The target is a bacterial GIY-YIG domain-containing protein, and the binder is an antibody Fv.

Target sequence: MHYVYVIKSSFYDTRYIGSTDNVLKRITEHNKGKCRYTRGRKPWKLIYQEEYQTRSEAMKREKFLKSGQGRRWLDEKLK

Starting design: VH: EVQLQQSGAEVVRSGASVKLSCTASGFLVKYNTIHWVKQRPEKGLEWIGWIYGEADKDYVPKFQGKATMTADTSSNTAYLQLSSLTSEDTAVYYCNANASTSRPLEIYWGQGTLVTVSA VL: DIVMTQSQKFMSTSVGDRVSITCKASQNIDDRVAWYQQKPGQSPKLMIYSASTRATGVPDRFTGSGSGTDFTLTISNMQSEDLADYFCQQNTGSSVTFGAGTKLELK

The two are predicted to dock like this:
């Protein structure tokens, strides 16, 4: 199984969107500062995820959620 | 309503340990980060560390070995244990959390727990 | 460690005044500054984050400004309920440190 996940910074309004086969492990990596793009605003908490059968489907959804329309969709979903 | 209720004041002997609690209502500790902060009146505020769920945690280096953070998601409670207490550990200890998924950022604080270390 | 310096420990002020509290970081931290208010016997309250963003319920007389190393909390039209200690805080992800605080007092 493959996942698209959304994490939110504990100290900032910032959200980060990614895809992985292991959500818990990936969030722990973010919180240990192992990702350059997220270490400056750690710690992070999981606020949303979606499950997909294939890596390709998850990556396609990730790309959408990172777009302007995807951000608006998330804003409505996570109100 | 989001609240963090902390355990009552403690008077403990030098060299002993103490375990403080922070119970959440209005959100789940399992899905949120709890931060711990130390305050001494003349020394100001010091961040201790954070815990996310039960296992994902990090400490400010000076509190490594002094503080141990744990959480019990079934009781929705985070804990701070302080070991080998000295007079330097006499302080008010706070927990706080950002329980929201939207903007603006909202941080909720517990009422604080006074720990007094006696000789 | 990143040191946050609040050079004024006390500031005397009057109701209606414009008050500016400064905070200087020992290195560039971009906008990674928060400001907290604390009244006697109370928990700290988040006022400003990301250098200039007001937290929920904070009156618009509170304004945060600055970036890099020099940061300012400004209170326009100071009110009696604004008498408190004010702390700046940096959070670069790998460290979190507070300034020593600035206490606002009545003249």
């Amino acid at each position: 199984m493959h996942y698209v996940y959304v994490i939110k910074s504990s100290f900032y309004d910032t959200r980060y969107i990614g895809s992985t086969d292991n959500v818990l492990k990936r969030i722990t990596e973010h919180n240990k500062g192992k990702c350059r793009y997220t270490r400056g605003r750690k710690p992070w908490k999981l606020i949303y995820q979606e499950e997909y059968q294939t890596r390709s489907e998850a990556m396609k959804r990730e790309k959408f959620l990172k777009s302007g329309q995807g951000r608006r969709w998330l804003d409505e979903k996570l109100k | 309503e989001v609240q963090l209720q902390q355990s009552g004041a403690e008077v403990v002997r030098s060299g002993a340990s103490v375990k403080l609690s922070c119970t959440a209502s209005g959100f789940l500790v399992k899905y949120n980060t709890i931060h711990w902060v130390k305050q001494r009146p003349e020394k100001g505020l010091e961040w201790i560390g954070w815990i996310y769920g039960e296992a994902d945690k990090d400490y400010v280096p000076k509190f490594q070995g002094k503080a141990t953070m744990t959480a019990d998601t079934s009781s929705n409670t985070a804990y701070l244990q302080l070991s080998s207490l000295t007079s330097e550990d006499t302080a008010v200890y706070y927990c706080n959390a950002n329980a929201s998924t939207s903007r603006p950022l909202e941080i909720y604080w517990g009422q604080g727990t006074l720990v007094t270390v006696s000789a | 460690d990143i040191v946050m310096t609040q050079s004024q420990k006390f500031m005397s002020t009057s109701v209606g005044d414009r008050v500016s509290i400064t905070c200087k970081a020992s290195q560039n931290i971009d906008d990674r500054v928060a400001w907290y208010q604390q009244k006697p016997g109370q928990s700290p309250k988040l006022m400003i984050y990301s250098a200039s963003t007001r937290a929920t319920g904070v009156p618009d007389r509170f304004t945060g400004s600055g970036s890099g190393t020099d940061f300012t909390l400004t209170i326009s039209n100071m009110q009696s309920e604004d008498l408190a200690d004010y702390f700046c805080q940096q959070n670069t992800g790998s460290s979190v440190t507070f300034g020593a605080g600035t206490k606002l007092e009545l003249k």

Binder residues carry H: (heavy) or L: (light), target residues have no prefix, and numbering is sequential along each chain. All structures and effects on binding are computed from predicted interfaces rather than measured.

The starting design sits across target loops 10–13 and 39–43 and the strand around K45. H:H35, H:W47 and H:L105 surround F11, while H:W50 reaches P43 and the helix at N31. Salt bridges join H:D58 to K42 and L:D31 to R41.

## Trial 1

Problem: H:S102 in CDR-H3 grazes K8 and L78. L:N91 in CDR-L3 rests against F11, and its backbone hydrogen-bonds to Y12. Could you say whether H:S102->M/L:N91->G is favourable?

Solution: No, it is predicted to be strongly unfavourable, and no reliable pose emerges. Glycine removes the side chain against F11, but methionine may share the blame.

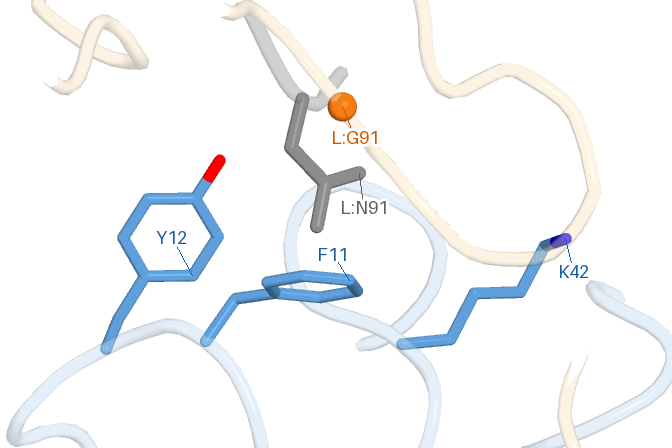
L:N91->G near F11, Y12 and K42, with the old side chain gray, the new orange and target residues blue. Throughout, dashed lines are the polar contacts of just the one model drawn; the text counts only contacts that most of the models share.

## Trial 2

Problem: L:G93 in CDR-L3 hydrogen-bonds to K42 through its backbone. Should L:G93->A be avoided?

Solution: Yes, predicted binding drops sharply. Alanine keeps the bond and packs against G40 and K42, while L:R32 gains contact with G40, so the contacts do not explain the drop. The loop may need glycine's flexibility.

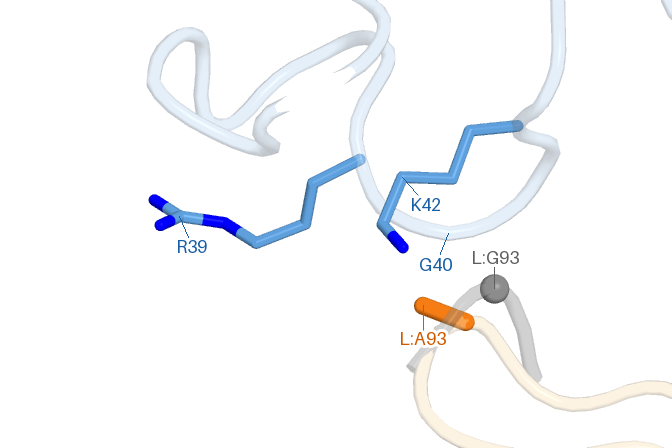
L:G93->A near R39, G40 and K42.

## Trial 3

Problem: H:A99 in CDR-H3 brushes K45, and L:V33 in CDR-L1 has no lasting target contact. Does H:A99->V/L:V33->F improve binding?

Solution: Yes, in the prediction, and this becomes the running best. Valine still only brushes K45, and phenylalanine grazes Y12. H:N98 gains a hydrogen bond to the S10 backbone, and H:L105 trades its backbone bond to D13 for packing on Y12. The larger side chains may settle the loops, though neither can be credited alone.

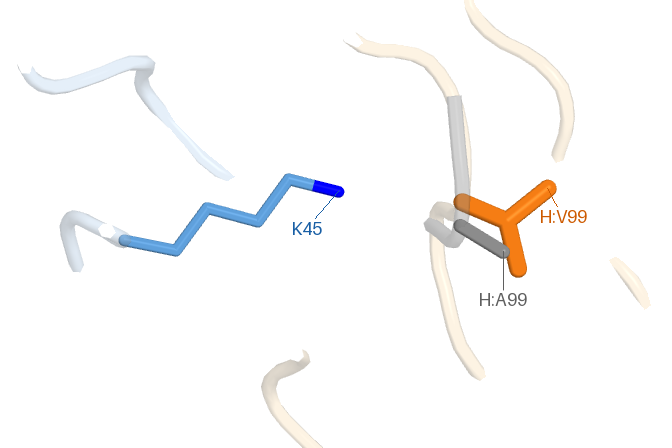
H:A99->V near K45.

## Trial 4

Problem: L:R32 in CDR-L1 lies against Y12. Does L:R32->F make a stronger binder, a weaker one, or no difference?

Solution: A much weaker one is predicted, with no dependable pose. A rigid, nonpolar ring may suit this spot less than arginine's flexible, polar chain.

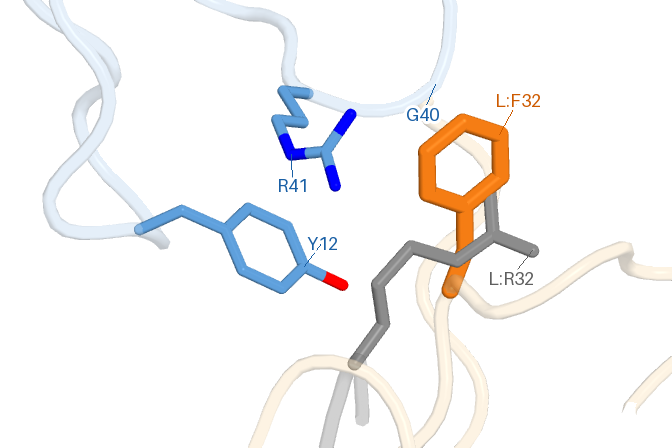
L:R32->F near Y12, G40 and R41.

## Trial 5

Problem: H:Y52 in CDR-H2 packs against I27 and K45 and hydrogen-bonds to the L46 backbone. L:S50 in CDR-L2 skims Y12. Would you call H:Y52->F/L:S50->N favourable?

Solution: No, it is computed to be very unfavourable, and the placement is uncertain. Phenylalanine lacks the hydroxyl for bonding to L46, although asparagine could also be responsible.

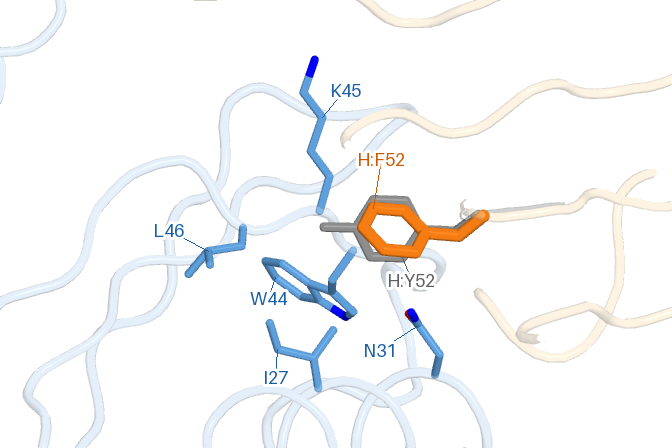
H:Y52->F near I27, K45 and L46, with the variant laid onto the earlier pose.

## Trial 6

Problem: H:W50 in CDR-H2 covers N31 and P43. Is H:W50->R a replacement to avoid?

Solution: Yes, expected binding falls steeply, and no trustworthy pose remains. Proline packs well against aromatic faces, whereas arginine probably gives up that fit and adds positive charge to an already basic region.

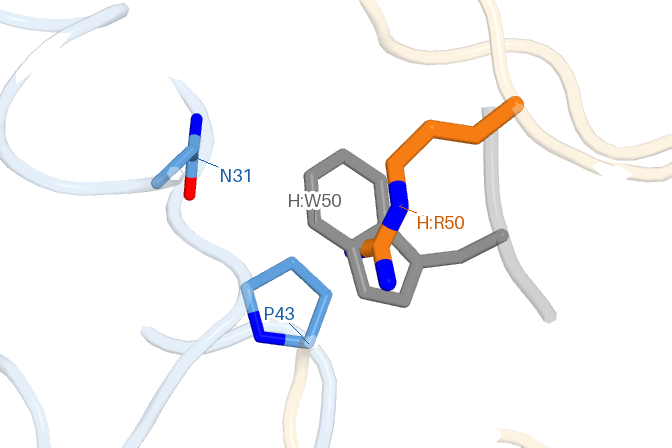
H:W50->R near N31 and P43.

## Trial 7

Problem: L:D31 in CDR-L1 forms a salt bridge with R41, and L:S50 lightly touches Y12. Does L:D31->E/L:S50->N improve binding?

Solution: No, predicted binding is far worse, with no clear docking position. Glutamate's extra length might misplace the charge, but L:S50->N also appears in trial 5 and could account for both losses.

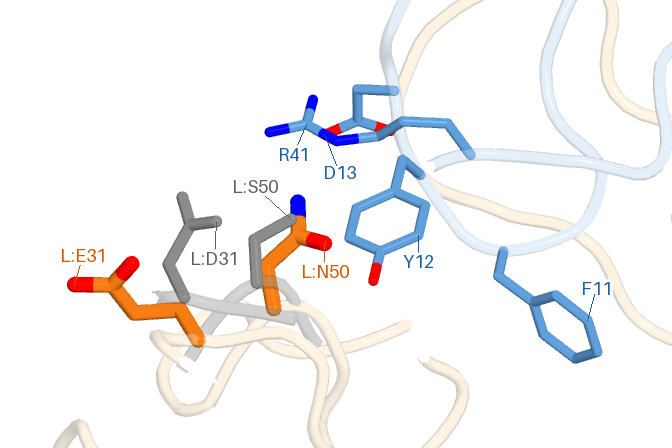
L:D31->E/L:S50->N near Y12, D13 and R41.

## Trial 8

Problem: L:S50 sits just within reach of Y12. Where would you sort L:S50->Y: stronger, weaker or unchanged?

Solution: Much weaker, by prediction. Tyrosine packs against Y12 and hydrogen-bonds to T14 and R41, yet the salt bridges from H:D58 to K42 and L:D31 to R41 disappear. Its bulk seems to shift the interface, costing more than the new contacts bring.

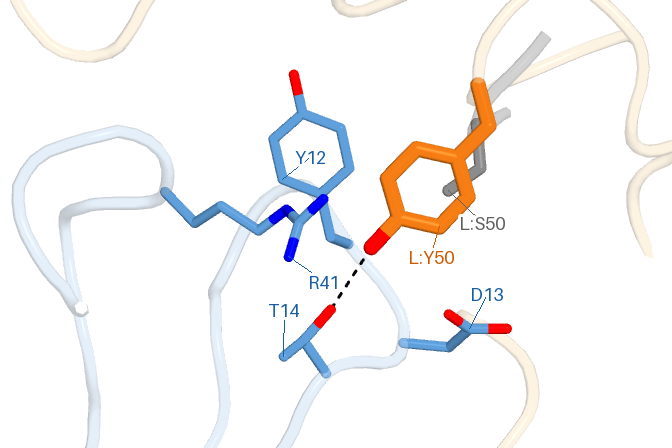
L:S50->Y near Y12, T14 and R41.

## Trial 9

Problem: L:R32 leans on Y12. Could you say whether L:R32->Y is favourable?

Solution: No, it is modelled as unfavourable, though less severely than phenylalanine. Tyrosine packs against both Y12 and R41, so contacts alone do not explain the loss. Its hydroxyl may restore some of the polarity that arginine supplies.

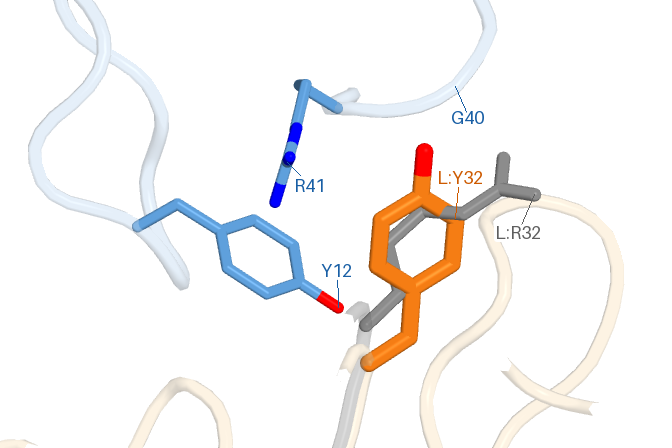
L:R32->Y near Y12, G40 and R41.

## Trial 10

Problem: L:F33 grazes Y12, while framework residue L:Y49 packs against D13 and hydrogen-bonds to it. Should L:F33->M/L:Y49->R be avoided?

Solution: Yes, computed binding drops heavily, and the pose is unreliable. Arginine could in principle pair with D13, but losing either aromatic ring may remove support around Y12 and D13.

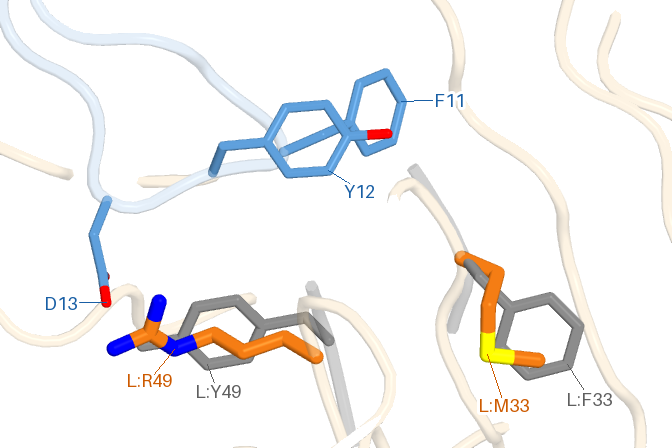
L:F33->M/L:Y49->R near F11, Y12 and D13, with the variant laid onto the earlier pose.

## Trial 11

Problem: H:D56 in CDR-H2 touches the target helix at N31 and hydrogen-bonds to that residue. Does H:D56->N improve binding?

Solution: Yes, predicted binding improves, making this the running best. Asparagine stays against N31 but loses the hydrogen bond, so the contacts leave the gain unexplained. A neutral amide may be easier to bury here than a charge.

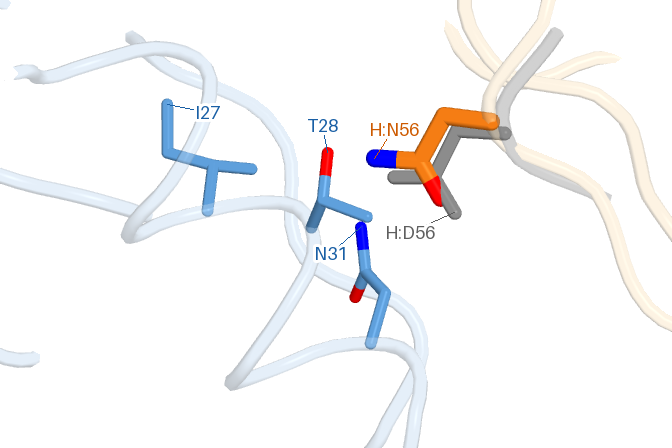
H:D56->N near I27, T28 and N31.

## Trial 12

Problem: H:V99 brushes K45, and L:S50 skims Y12. Is the binder with H:V99->W/L:S50->Y stronger, weaker or unchanged?

Solution: It is predicted to be far weaker. H:W99 makes a backbone hydrogen bond to K45, while H:S100 switches its own from K45 to K8, suggesting a displaced loop. L:Y50 again reaches Y12, T14 and R41. That tyrosine is already harmful alone, so tryptophan's effect is unclear.

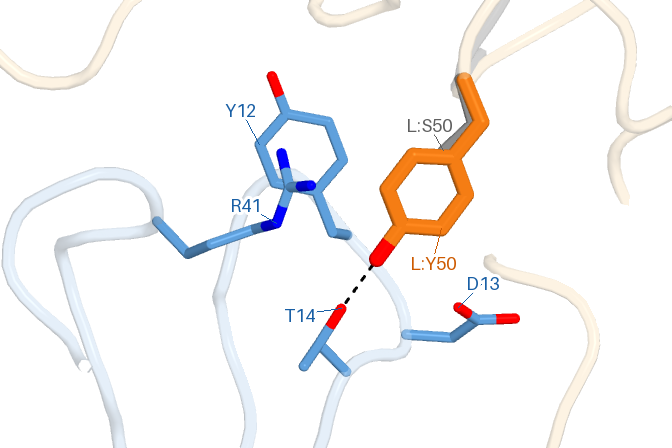
L:S50->Y near Y12, T14 and R41.

## Trial 13

Problem: H:N56 rests on N31. H:T101 in CDR-H3 packs against I47 and hydrogen-bonds to the L78 backbone. Would you judge H:N56->D/H:T101->Y favourable?

Solution: No, the prediction is strongly unfavourable. Aspartate regains its bond to N31, and tyrosine packs against K45 and I47 but loses the bond to L78. That loss may add to the cost of undoing trial 11.

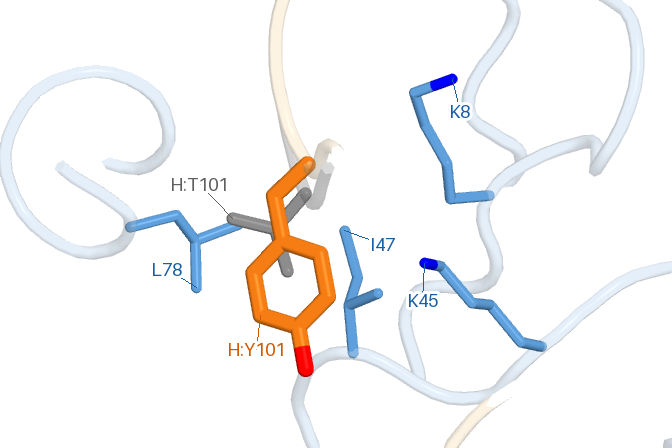
H:T101->Y near K45, I47 and L78.

## Trial 14

Problem: In CDR-H3, H:S102 grazes K8 and D13, and H:L105 packs against F11 and Y12. Should H:S102->H/H:L105->D be avoided?

Solution: Yes, modelled binding falls a long way. Histidine touches L78 and bonds to its backbone, but aspartate holds no lasting contact. Although H:P104 takes up packing on F11 and Y12, H:N98 loses its bond to S10, H:L:Y49's partner D13 is no longer hydrogen-bonded to it, and H:R103 leaves D13. A charge probably suits these aromatic rings poorly, though histidine may contribute.

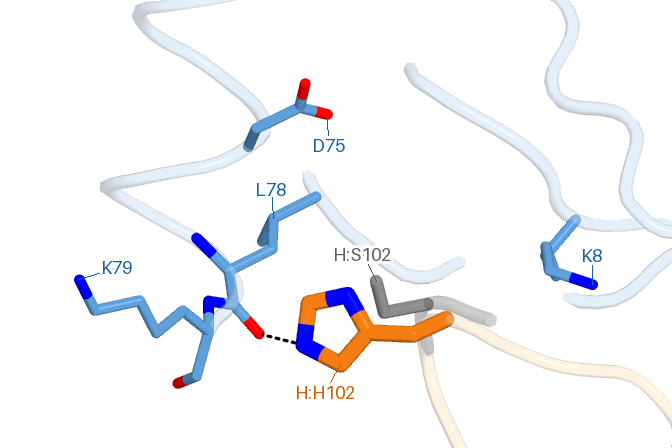
H:S102->H near K8, L78 and K79.

## Trial 15

Problem: H:T33 in CDR-H1 sits against P43. Does H:T33->I improve binding?

Solution: Yes, it is predicted to, and it becomes the running best. Isoleucine keeps P43 and also reaches W44 and K45. It is branched like threonine but longer and nonpolar, so it likely fills this space more fully.

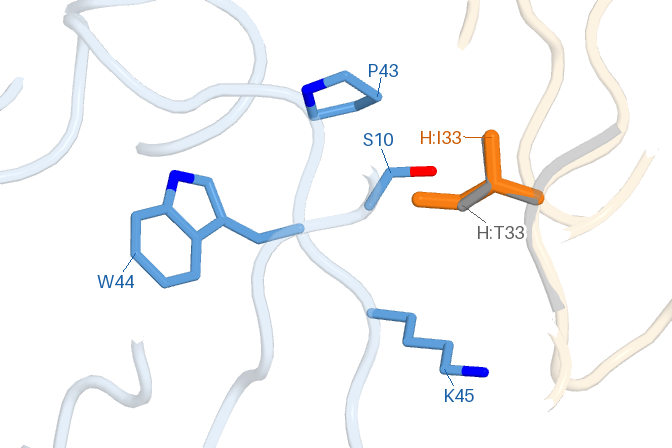
H:T33->I near P43, W44 and K45.

## What this target wants

The best design overall carries H:T33->I/H:D56->N/H:A99->V/L:V33->F. It is predicted to bind far better than the start, with a confidently modelled interface.

Final design: VH: EVQLQQSGAEVVRSGASVKLSCTASGFLVKYNIIHWVKQRPEKGLEWIGWIYGEANKDYVPKFQGKATMTADTSSNTAYLQLSSLTSEDTAVYYCNANVSTSRPLEIYWGQGTLVTVSA VL: DIVMTQSQKFMSTSVGDRVSITCKASQNIDDRFAWYQQKPGQSPKLMIYSASTRATGVPDRFTGSGSGTDFTLTISNMQSEDLADYFCQQNTGSSVTFGAGTKLELK

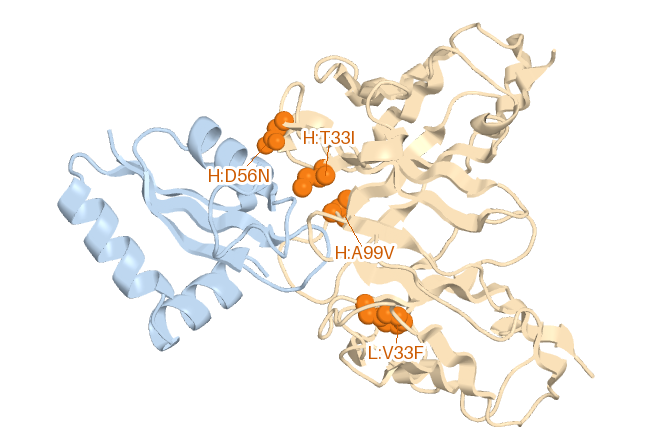
The whole final complex, with the target pale blue, the binder pale orange and side chains that differ from the start as orange spheres.

The predictions favour nonpolar packing on F11, Y12 and P43 through K45, with isoleucine at H:33 and tryptophan at H:50. Paired trials also suggest keeping H:L105, H:Y52 and L:Y49, and support H:V99 together with L:F33. Around this core, they favour neutral asparagine against N31, arginine at L:32, and preserving the salt bridges to R41 and K42 and the hydrogen bonds to the L46 and L78 backbones.

They disfavour enlarging L:G93 or L:S50, placing aromatic rings at L:32, and swapping packing residues for charged ones. Added contacts alone do not ensure better predicted binding, especially when existing ones are displaced.